Engineer: The target is a Desulfotignum Nif-specific regulatory protein of the sigma 54 family, possibly just one domain: MAHQLTSITGIVIPASWDTSGAILGSAIVTFDEDIVTVADTRAGRLLLQHLRKTVTVRGTLTTGTGSKTIEVLDFHLSNPGDAA

The starting antibody Fv is: VH: EVQLQQSGAELVRPGASVKLSCTTSGFTYTIYYIHWVKQRPEQGLEWIGRLFAYNLSTKYDPKFQGKATITVDTSSNTAYLHLSSLTSEDTAVYYCDGYDLREGATYWGPGTSVTVSS VL: DIVMTQSPSSLTVTTGEKVTMTCKSSQSHPNNIILKAFMTWYQQKPGQSPKLLIYWALSRYSGVPDRFTGSGSGTDFTLSISGVQAEDLAVYYCQNSLLGVGTFGAGTKLELK

In silico complex, binder last:
Amino acid sequence: MAHQLTSITGIVIPASWDTSGAILGSAIVTFDEDIVTVADTRAGRLLLQHLRKTVTVRGTLTTGTGSKTIEVLDFHLSNPGDAA
Amino acid sequence: EVQLQQSGAELVRPGASVKLSCTTSGFTYTIYYIHWVKQRPEQGLEWIGRLFAYNLSTKYDPKFQGKATITVDTSSNTAYLHLSSLTSEDTAVYYCDGYDLREGATYWGPGTSVTVSS
Amino acid sequence: DIVMTQSPSSLTVTTGEKVTMTCKSSQSHPNNIILKAFMTWYQQKPGQSPKLLIYWALSRYSGVPDRFTGSGSGTDFTLSISGVQAEDLAVYYCQNSLLGVGTFGAGTKLELK
């Protein structure tokens, strides 16, 4: 059974914080103004090093009621605005 | 540094139309909004609508549908707010503000005063 | 449509006091955790354009004194000013810009006795 990976491109923003205000998790804001939460995995946590940067993320997308989450397989930095 | 410059004050008659300009400089990417904001004398800020520089799309507060139209000239990095069928209710300062989606930062123009008087 | 409810509408204080004002979003977003990333606080002094104070609900903009503190989660957000100074006389606005919509609260006016 093959899983079909999804690729999304967007800007890394903070999405969760601890009680002291430290950033714990991220989301991707796509250029279609969609918001995709990054699942709490090792690969996903690496995106916290790239807040405010444009990334292309490959992974498994799960759509809930009014929410989207991506479980990251890998990612790379992208140039902002190049894919307009 | 990001800067927004706005056109000068307008004195207009009821029923007329006006076109306000907002010229941006210093953005290094197209991933930003230009919001238009109305402020009547001694009142709060009202969001009118916005232009998304990335794809040139617009959105409006329903209250301003039919009153306001946002257009853009990309060659001059200038957004326009068109206001039609002016009444005394349209007397206000109109701000443009640039919202950098990447940084979450905003950059406000100086505002354009519009006075509608008979 | 999102409604941002600010309270109180005005505050009268003496210099050195701590003040707190709140902003509540009417809309329950599918992921309320994300709302923080689009919450912004502004200061507007008489005759001036609004000035950015806080972005991402908690982050102080460059040059903003550390007496200004943003906090909150879910739909409830707070701006606090510790040790109010005379130059802090202004109207303070919150804004939610989620999904490209720029909804403002009605403002909180800060005055000195």

Numbering runs sequentially along each chain. What is the site like?

Analyst: It is mostly strands. The heavy chain meets target I11, F31, E33 and P80, while the light chain covers a largely hydrophobic stretch including I13, A15, W17 and I35. All structures and binding effects here are inferred by computation, not observed.

Engineer: Does heavy Y54V/light I34M bind tighter or looser than the start?

Analyst: Neither; predicted affinity is about the same. Valine still touches target F31 but lacks the tyrosine's hydrogen bond to the A83 backbone, suggesting that bond is dispensable. Methionine keeps target I35 and loses A15.

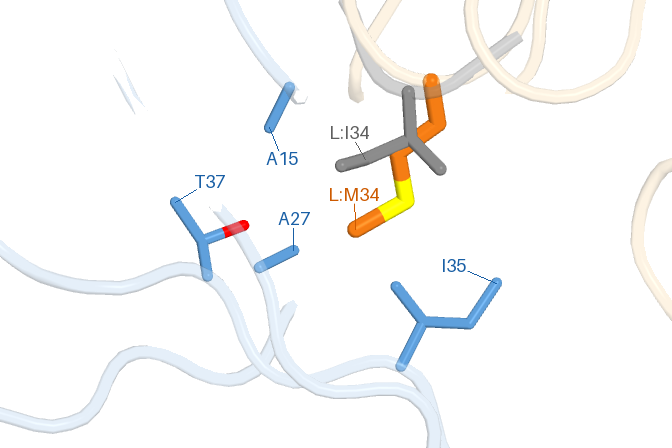
Light I34M near target A15 and I35, with the old side chain gray, the new one orange and target residues blue. The close-ups each come from a single predicted structure, whose polar contacts are dashed; the text goes by what most predictions agree on, which may be fewer bonds.

Engineer: Would heavy Y33W/light I34T/light K36R outcompete the parent, still our starting design?

Analyst: Plausibly not; they are predicted to be evenly matched. Tryptophan hydrogen-bonds to target E33 as tyrosine does, arginine takes over lysine's contact with W17, and threonine keeps I35 without A15. Similar chemistry seems to do similar work.

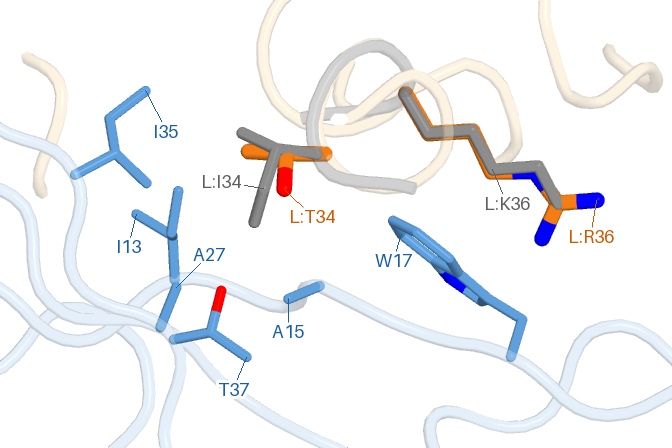
Light I34T and K36R near target A15, W17 and I35.

Engineer: How would binding shift with heavy R102L/light P30Y/light L98W?

Analyst: It is predicted to weaken sharply. In the parent, these residues touch target I11, G66 and, faintly, I35, respectively. The variant has no reliable placement, so contacts cannot explain the loss.

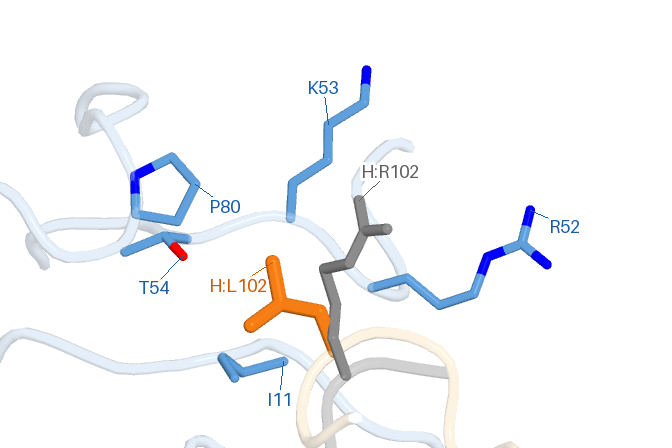
Heavy R102L, overlaid on the parent's pose, near target I11, R52 and P80.

Engineer: Should we expect improvement from heavy Y29K/heavy R50D/light L99R?

Analyst: No, expect a decline. Heavy 29 loses target P80, heavy 50 its salt bridge with E33, and light 99 its hold on I35. Aspartate facing a glutamate is a plausible cause, though the replacements cannot be separated.

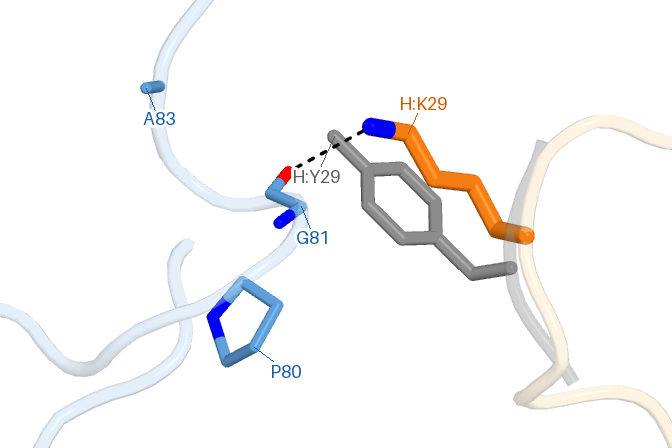
Heavy Y29K near target P80, G81 and A83.

Engineer: Is light K36R/A37L tighter or looser?

Analyst: Looser, by prediction. Light 36 leaves target W17, and leucine loses alanine's faint contacts with I13, P14 and W17. Since K36R is tolerated in an earlier combination, I suspect the leucine's bulk disturbs the loop.

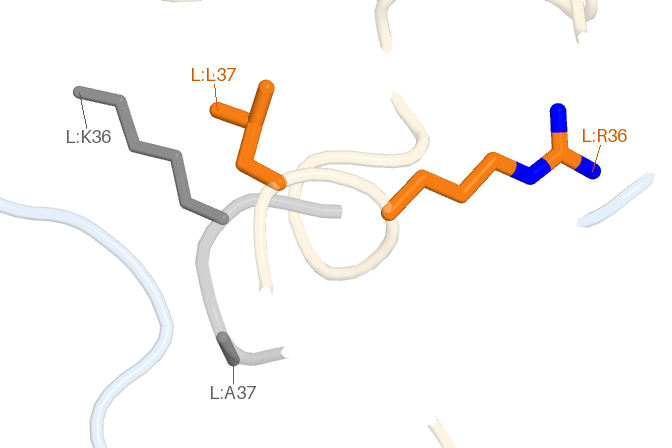
Light A37L and K36R, with the parent overlaid on the variant's pose and no target residue close enough to draw.

Engineer: Would heavy Y54L/light F38L outcompete the parent?

Analyst: No, it is predicted to lose. The parent's rings meet target F31 and I13/I35, respectively, but the variant's position is too uncertain to read. An earlier variant tolerates valine at heavy 54, so losing the light F38 ring may matter more.

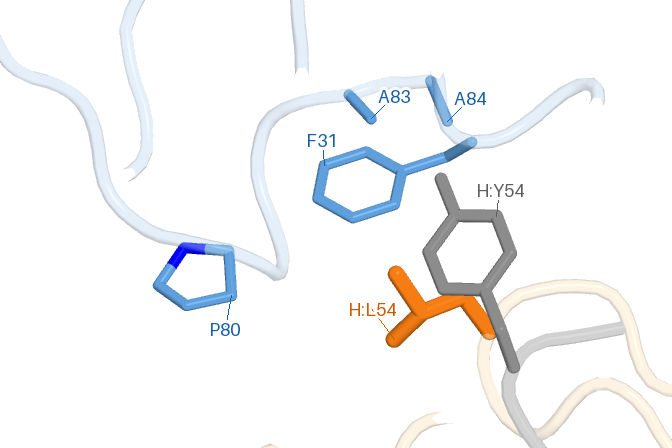
Heavy Y54L near target F31 and A83.

Engineer: How would light N31G/L99I shift binding?

Analyst: The prediction is little change. Glycine drops a marginal contact with target T37, and isoleucine grazes E33 instead of resting on I35. Neither contact appears essential.

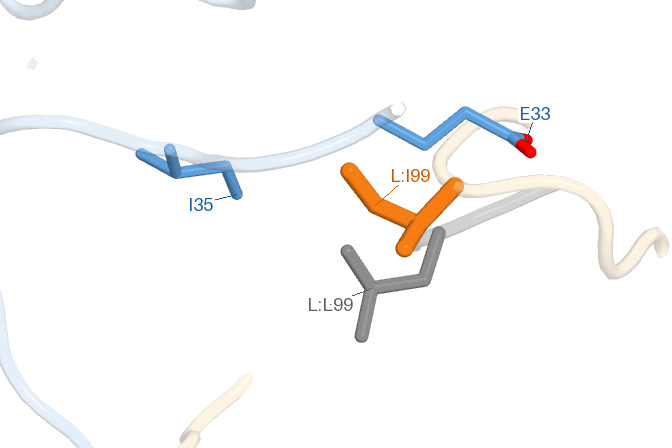
Light L99I near target E33 and I35.

Engineer: Should light N31Y alone improve the binder?

Analyst: No, expect no meaningful change. Where asparagine skims target T37, tyrosine reaches I35. Contacts with I11 and A15 disappear elsewhere, perhaps cancelling the gain.

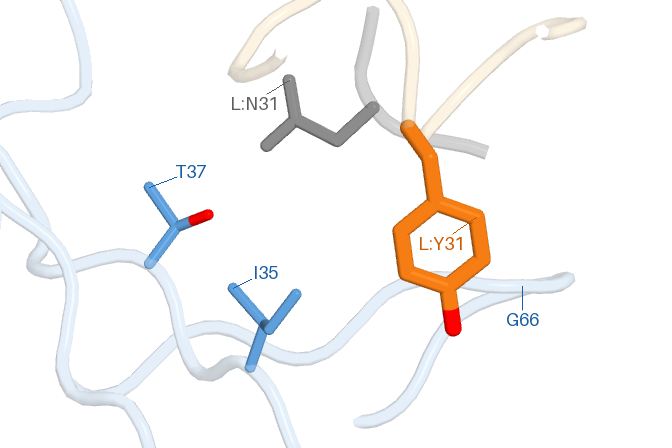
Light N31Y near target I35, T37 and G66.

Engineer: Is heavy F52Y/light I33V tighter or looser?

Analyst: Tighter in the prediction, so it becomes the parent. The ring stays against target E33, and its added hydroxyl can account for a new hydrogen bond to the F31 backbone. Valine keeps isoleucine's contacts with A15 and S16. The bond is the likelier explanation, but neither replacement is tested alone.

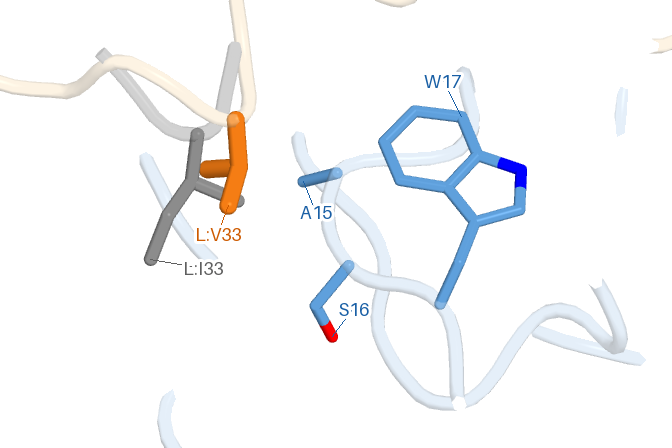
Light I33V near target A15, S16 and W17.

Engineer: Would light N31Y/S97L/G100K outcompete that parent?

Analyst: Yes, it is predicted to, and all three carry forward. Tyrosine now hydrogen-bonds to the target G66 backbone, while light 97 stays out of contact. Lysine lies against E33, which glycine only brushes, and its charge should suit that acid. Heavy E103 also gains a salt bridge with target R52. N31Y alone is neutral in the earlier parent, so its partners or the new background probably matter.

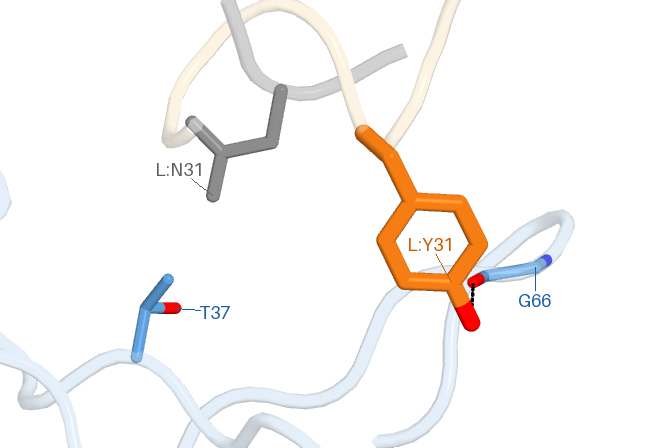
Light N31Y near target T37 and G66.

Engineer: How would light A57F shift binding?

Analyst: It is predicted to strengthen, making this the parent. Alanine has no lasting contact, whereas phenylalanine settles against target W17, and heavy E103 gains a backbone hydrogen bond to target R52. This single replacement earns the credit, probably by covering the tryptophan's broad nonpolar ring.

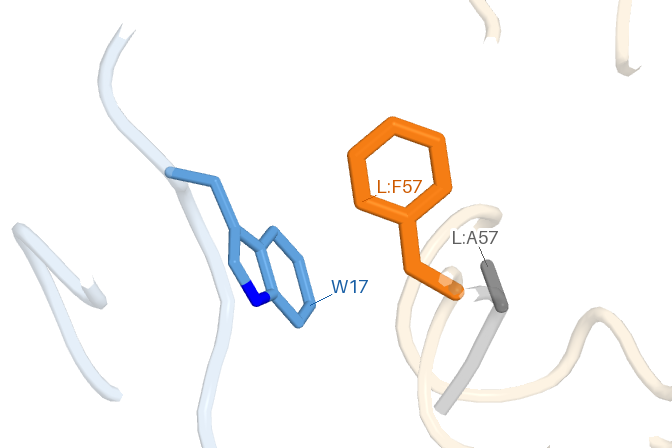
Light A57F beside target W17.

Engineer: Should we expect improvement from heavy S57R/light F38W?

Analyst: No, expect a decline. Arginine loses serine's slight contact with target E33. Tryptophan keeps I13 and I35 and adds V29, but light L99 loses V29 and heavy Y52 stops nestling against F31. The larger ring may displace its neighbours, though arginine could share the blame.

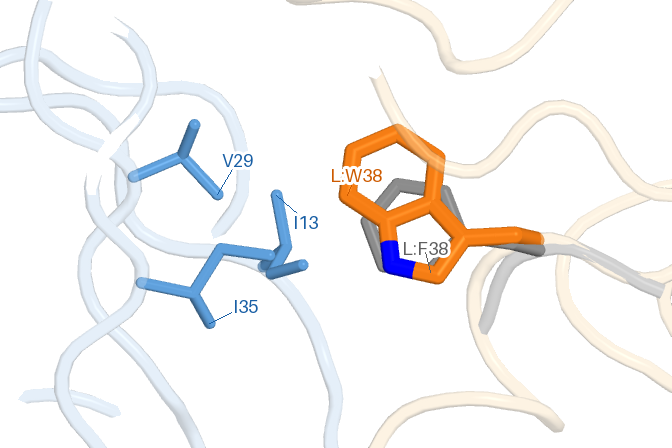
Light F38W near target I13, V29 and I35.

Engineer: Is heavy L101Y tighter or looser?

Analyst: Looser, as modelled. Leucine touches both target I11 and V29; tyrosine keeps only V29, and light L99 loses its own contact there. A large, polar-tipped ring probably fits this aliphatic patch poorly.

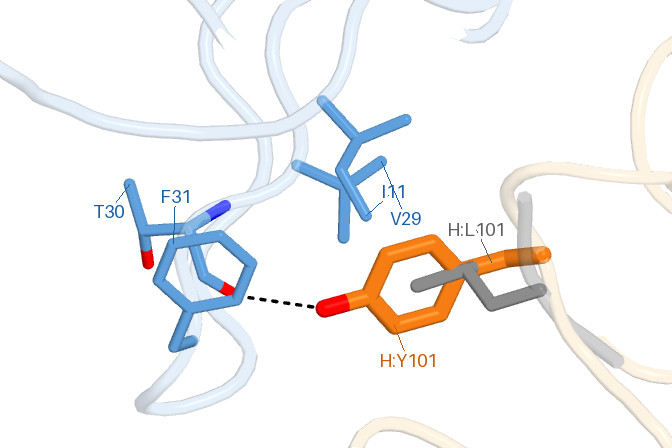
Heavy L101Y near target I11, V29 and F31.

Engineer: Would heavy T28W/heavy Y29W/light L58M outcompete the parent?

Analyst: Plausibly not; the prediction has them level. The tryptophans give up a backbone hydrogen bond with target A84 and contact with P80. Methionine keeps G21 but leaves W17. These contacts seem to contribute little.

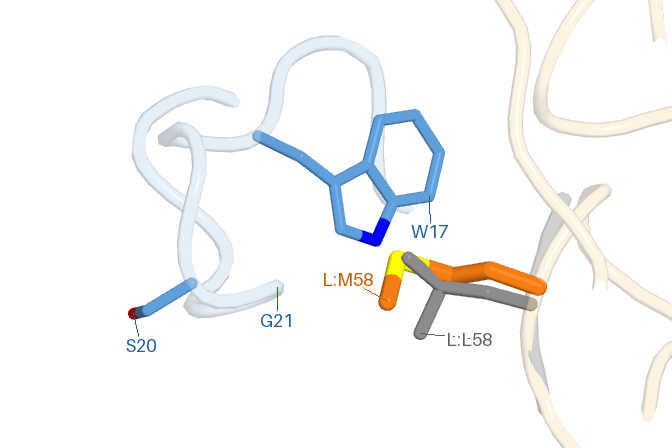
Light L58M near target W17, S20 and G21.

Engineer: How would heavy R102N shift binding?

Analyst: It is predicted to weaken. In this parent, arginine lies along target I11, R52 and P80, hydrogen-bonding to T54 and the backbones of R52 and P80. Asparagine retains only the I11 contact and the R52 backbone bond. It is probably too short to span the site.

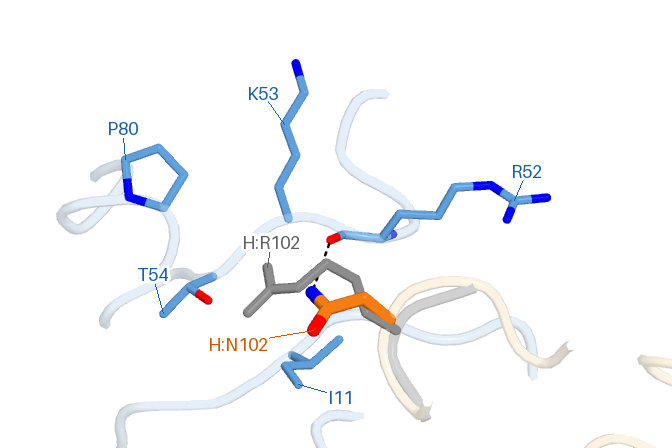
Heavy R102N near target I11, R52, T54 and P80.

Engineer: Should heavy Y52F/light K36P/light F57A improve the binder?

Analyst: No, expect a steep decline. Heavy 52 keeps target E33 but loses F31, hydrogen bond included. Light 57 leaves W17, although proline at light 36 still touches it. Undoing two inherited replacements probably hurts, and proline may also strain the loop.

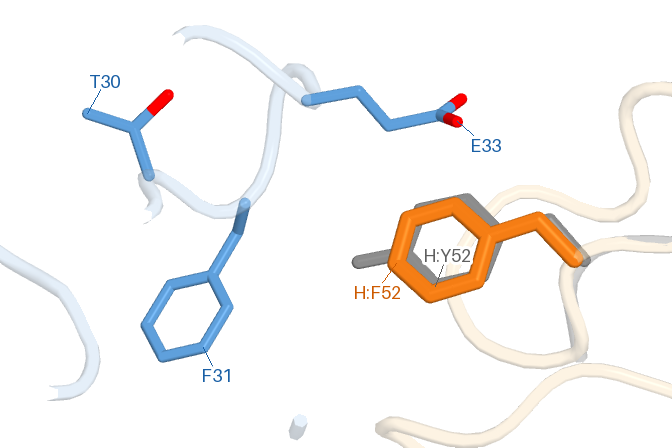
Heavy Y52F near target T30, F31 and E33.

Engineer: Is heavy F27S/Y29W/L101V tighter or looser?

Analyst: Neither; predicted affinity matches the parent. Serine loses a faint contact with target A84, and tryptophan leaves P80. Valine, like tyrosine earlier, keeps V29 without I11, so tyrosine's penalty more likely reflects its bulk or polarity than that lost contact.

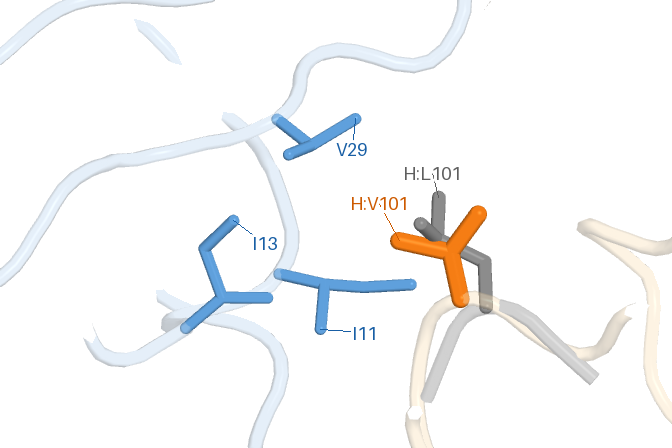
Heavy L101V near target I11, I13 and V29.

Engineer: Which design is best overall?

Analyst: The one carrying heavy F52Y and light N31Y/I33V/A57F/S97L/G100K. It is predicted to bind far better than the start, with a confidently modelled interface: VH: EVQLQQSGAELVRPGASVKLSCTTSGFTYTIYYIHWVKQRPEQGLEWIGRLYAYNLSTKYDPKFQGKATITVDTSSNTAYLHLSSLTSEDTAVYYCDGYDLREGATYWGPGTSVTVSS VL: DIVMTQSPSSLTVTTGEKVTMTCKSSQSHPYNVILKAFMTWYQQKPGQSPKLLIYWFLSRYSGVPDRFTGSGSGTDFTLSISGVQAEDLAVYYCQNLLLKVGTFGAGTKLELK

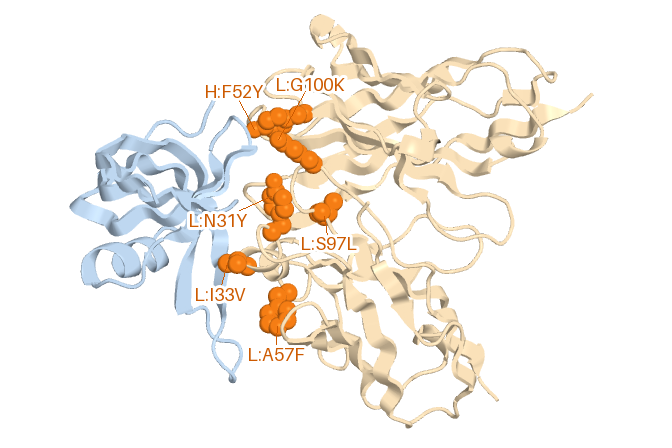
The final complex, with the target pale blue, the binder pale orange and side chains that differ from the start as orange spheres.

Engineer: What does this target want from a binder?

Analyst: The clearest preferences in the predictions come from single replacements: an aromatic ring at light 57 against target W17, a long, hydrogen-bonding arginine at heavy 102 reaching T54 and P80, and a modest aliphatic side chain at heavy 101 by V29.

With less certainty, they favor phenylalanine at light 38 over target I13 and I35, and tyrosine at heavy 52 bonding to the F31 backbone. Around target E33, they favor a hydrogen-bonding aromatic at heavy 33 and positive charges at heavy 50 and light 100. Heavy E103 complements target R52. Heavy 27 to 29 and light 34 appear forgiving.

The predictions argue against tyrosine at heavy 101 and shortening heavy 102. From combined replacements, they also caution against an acid facing target E33, bulk at light 37 and resizing light 38.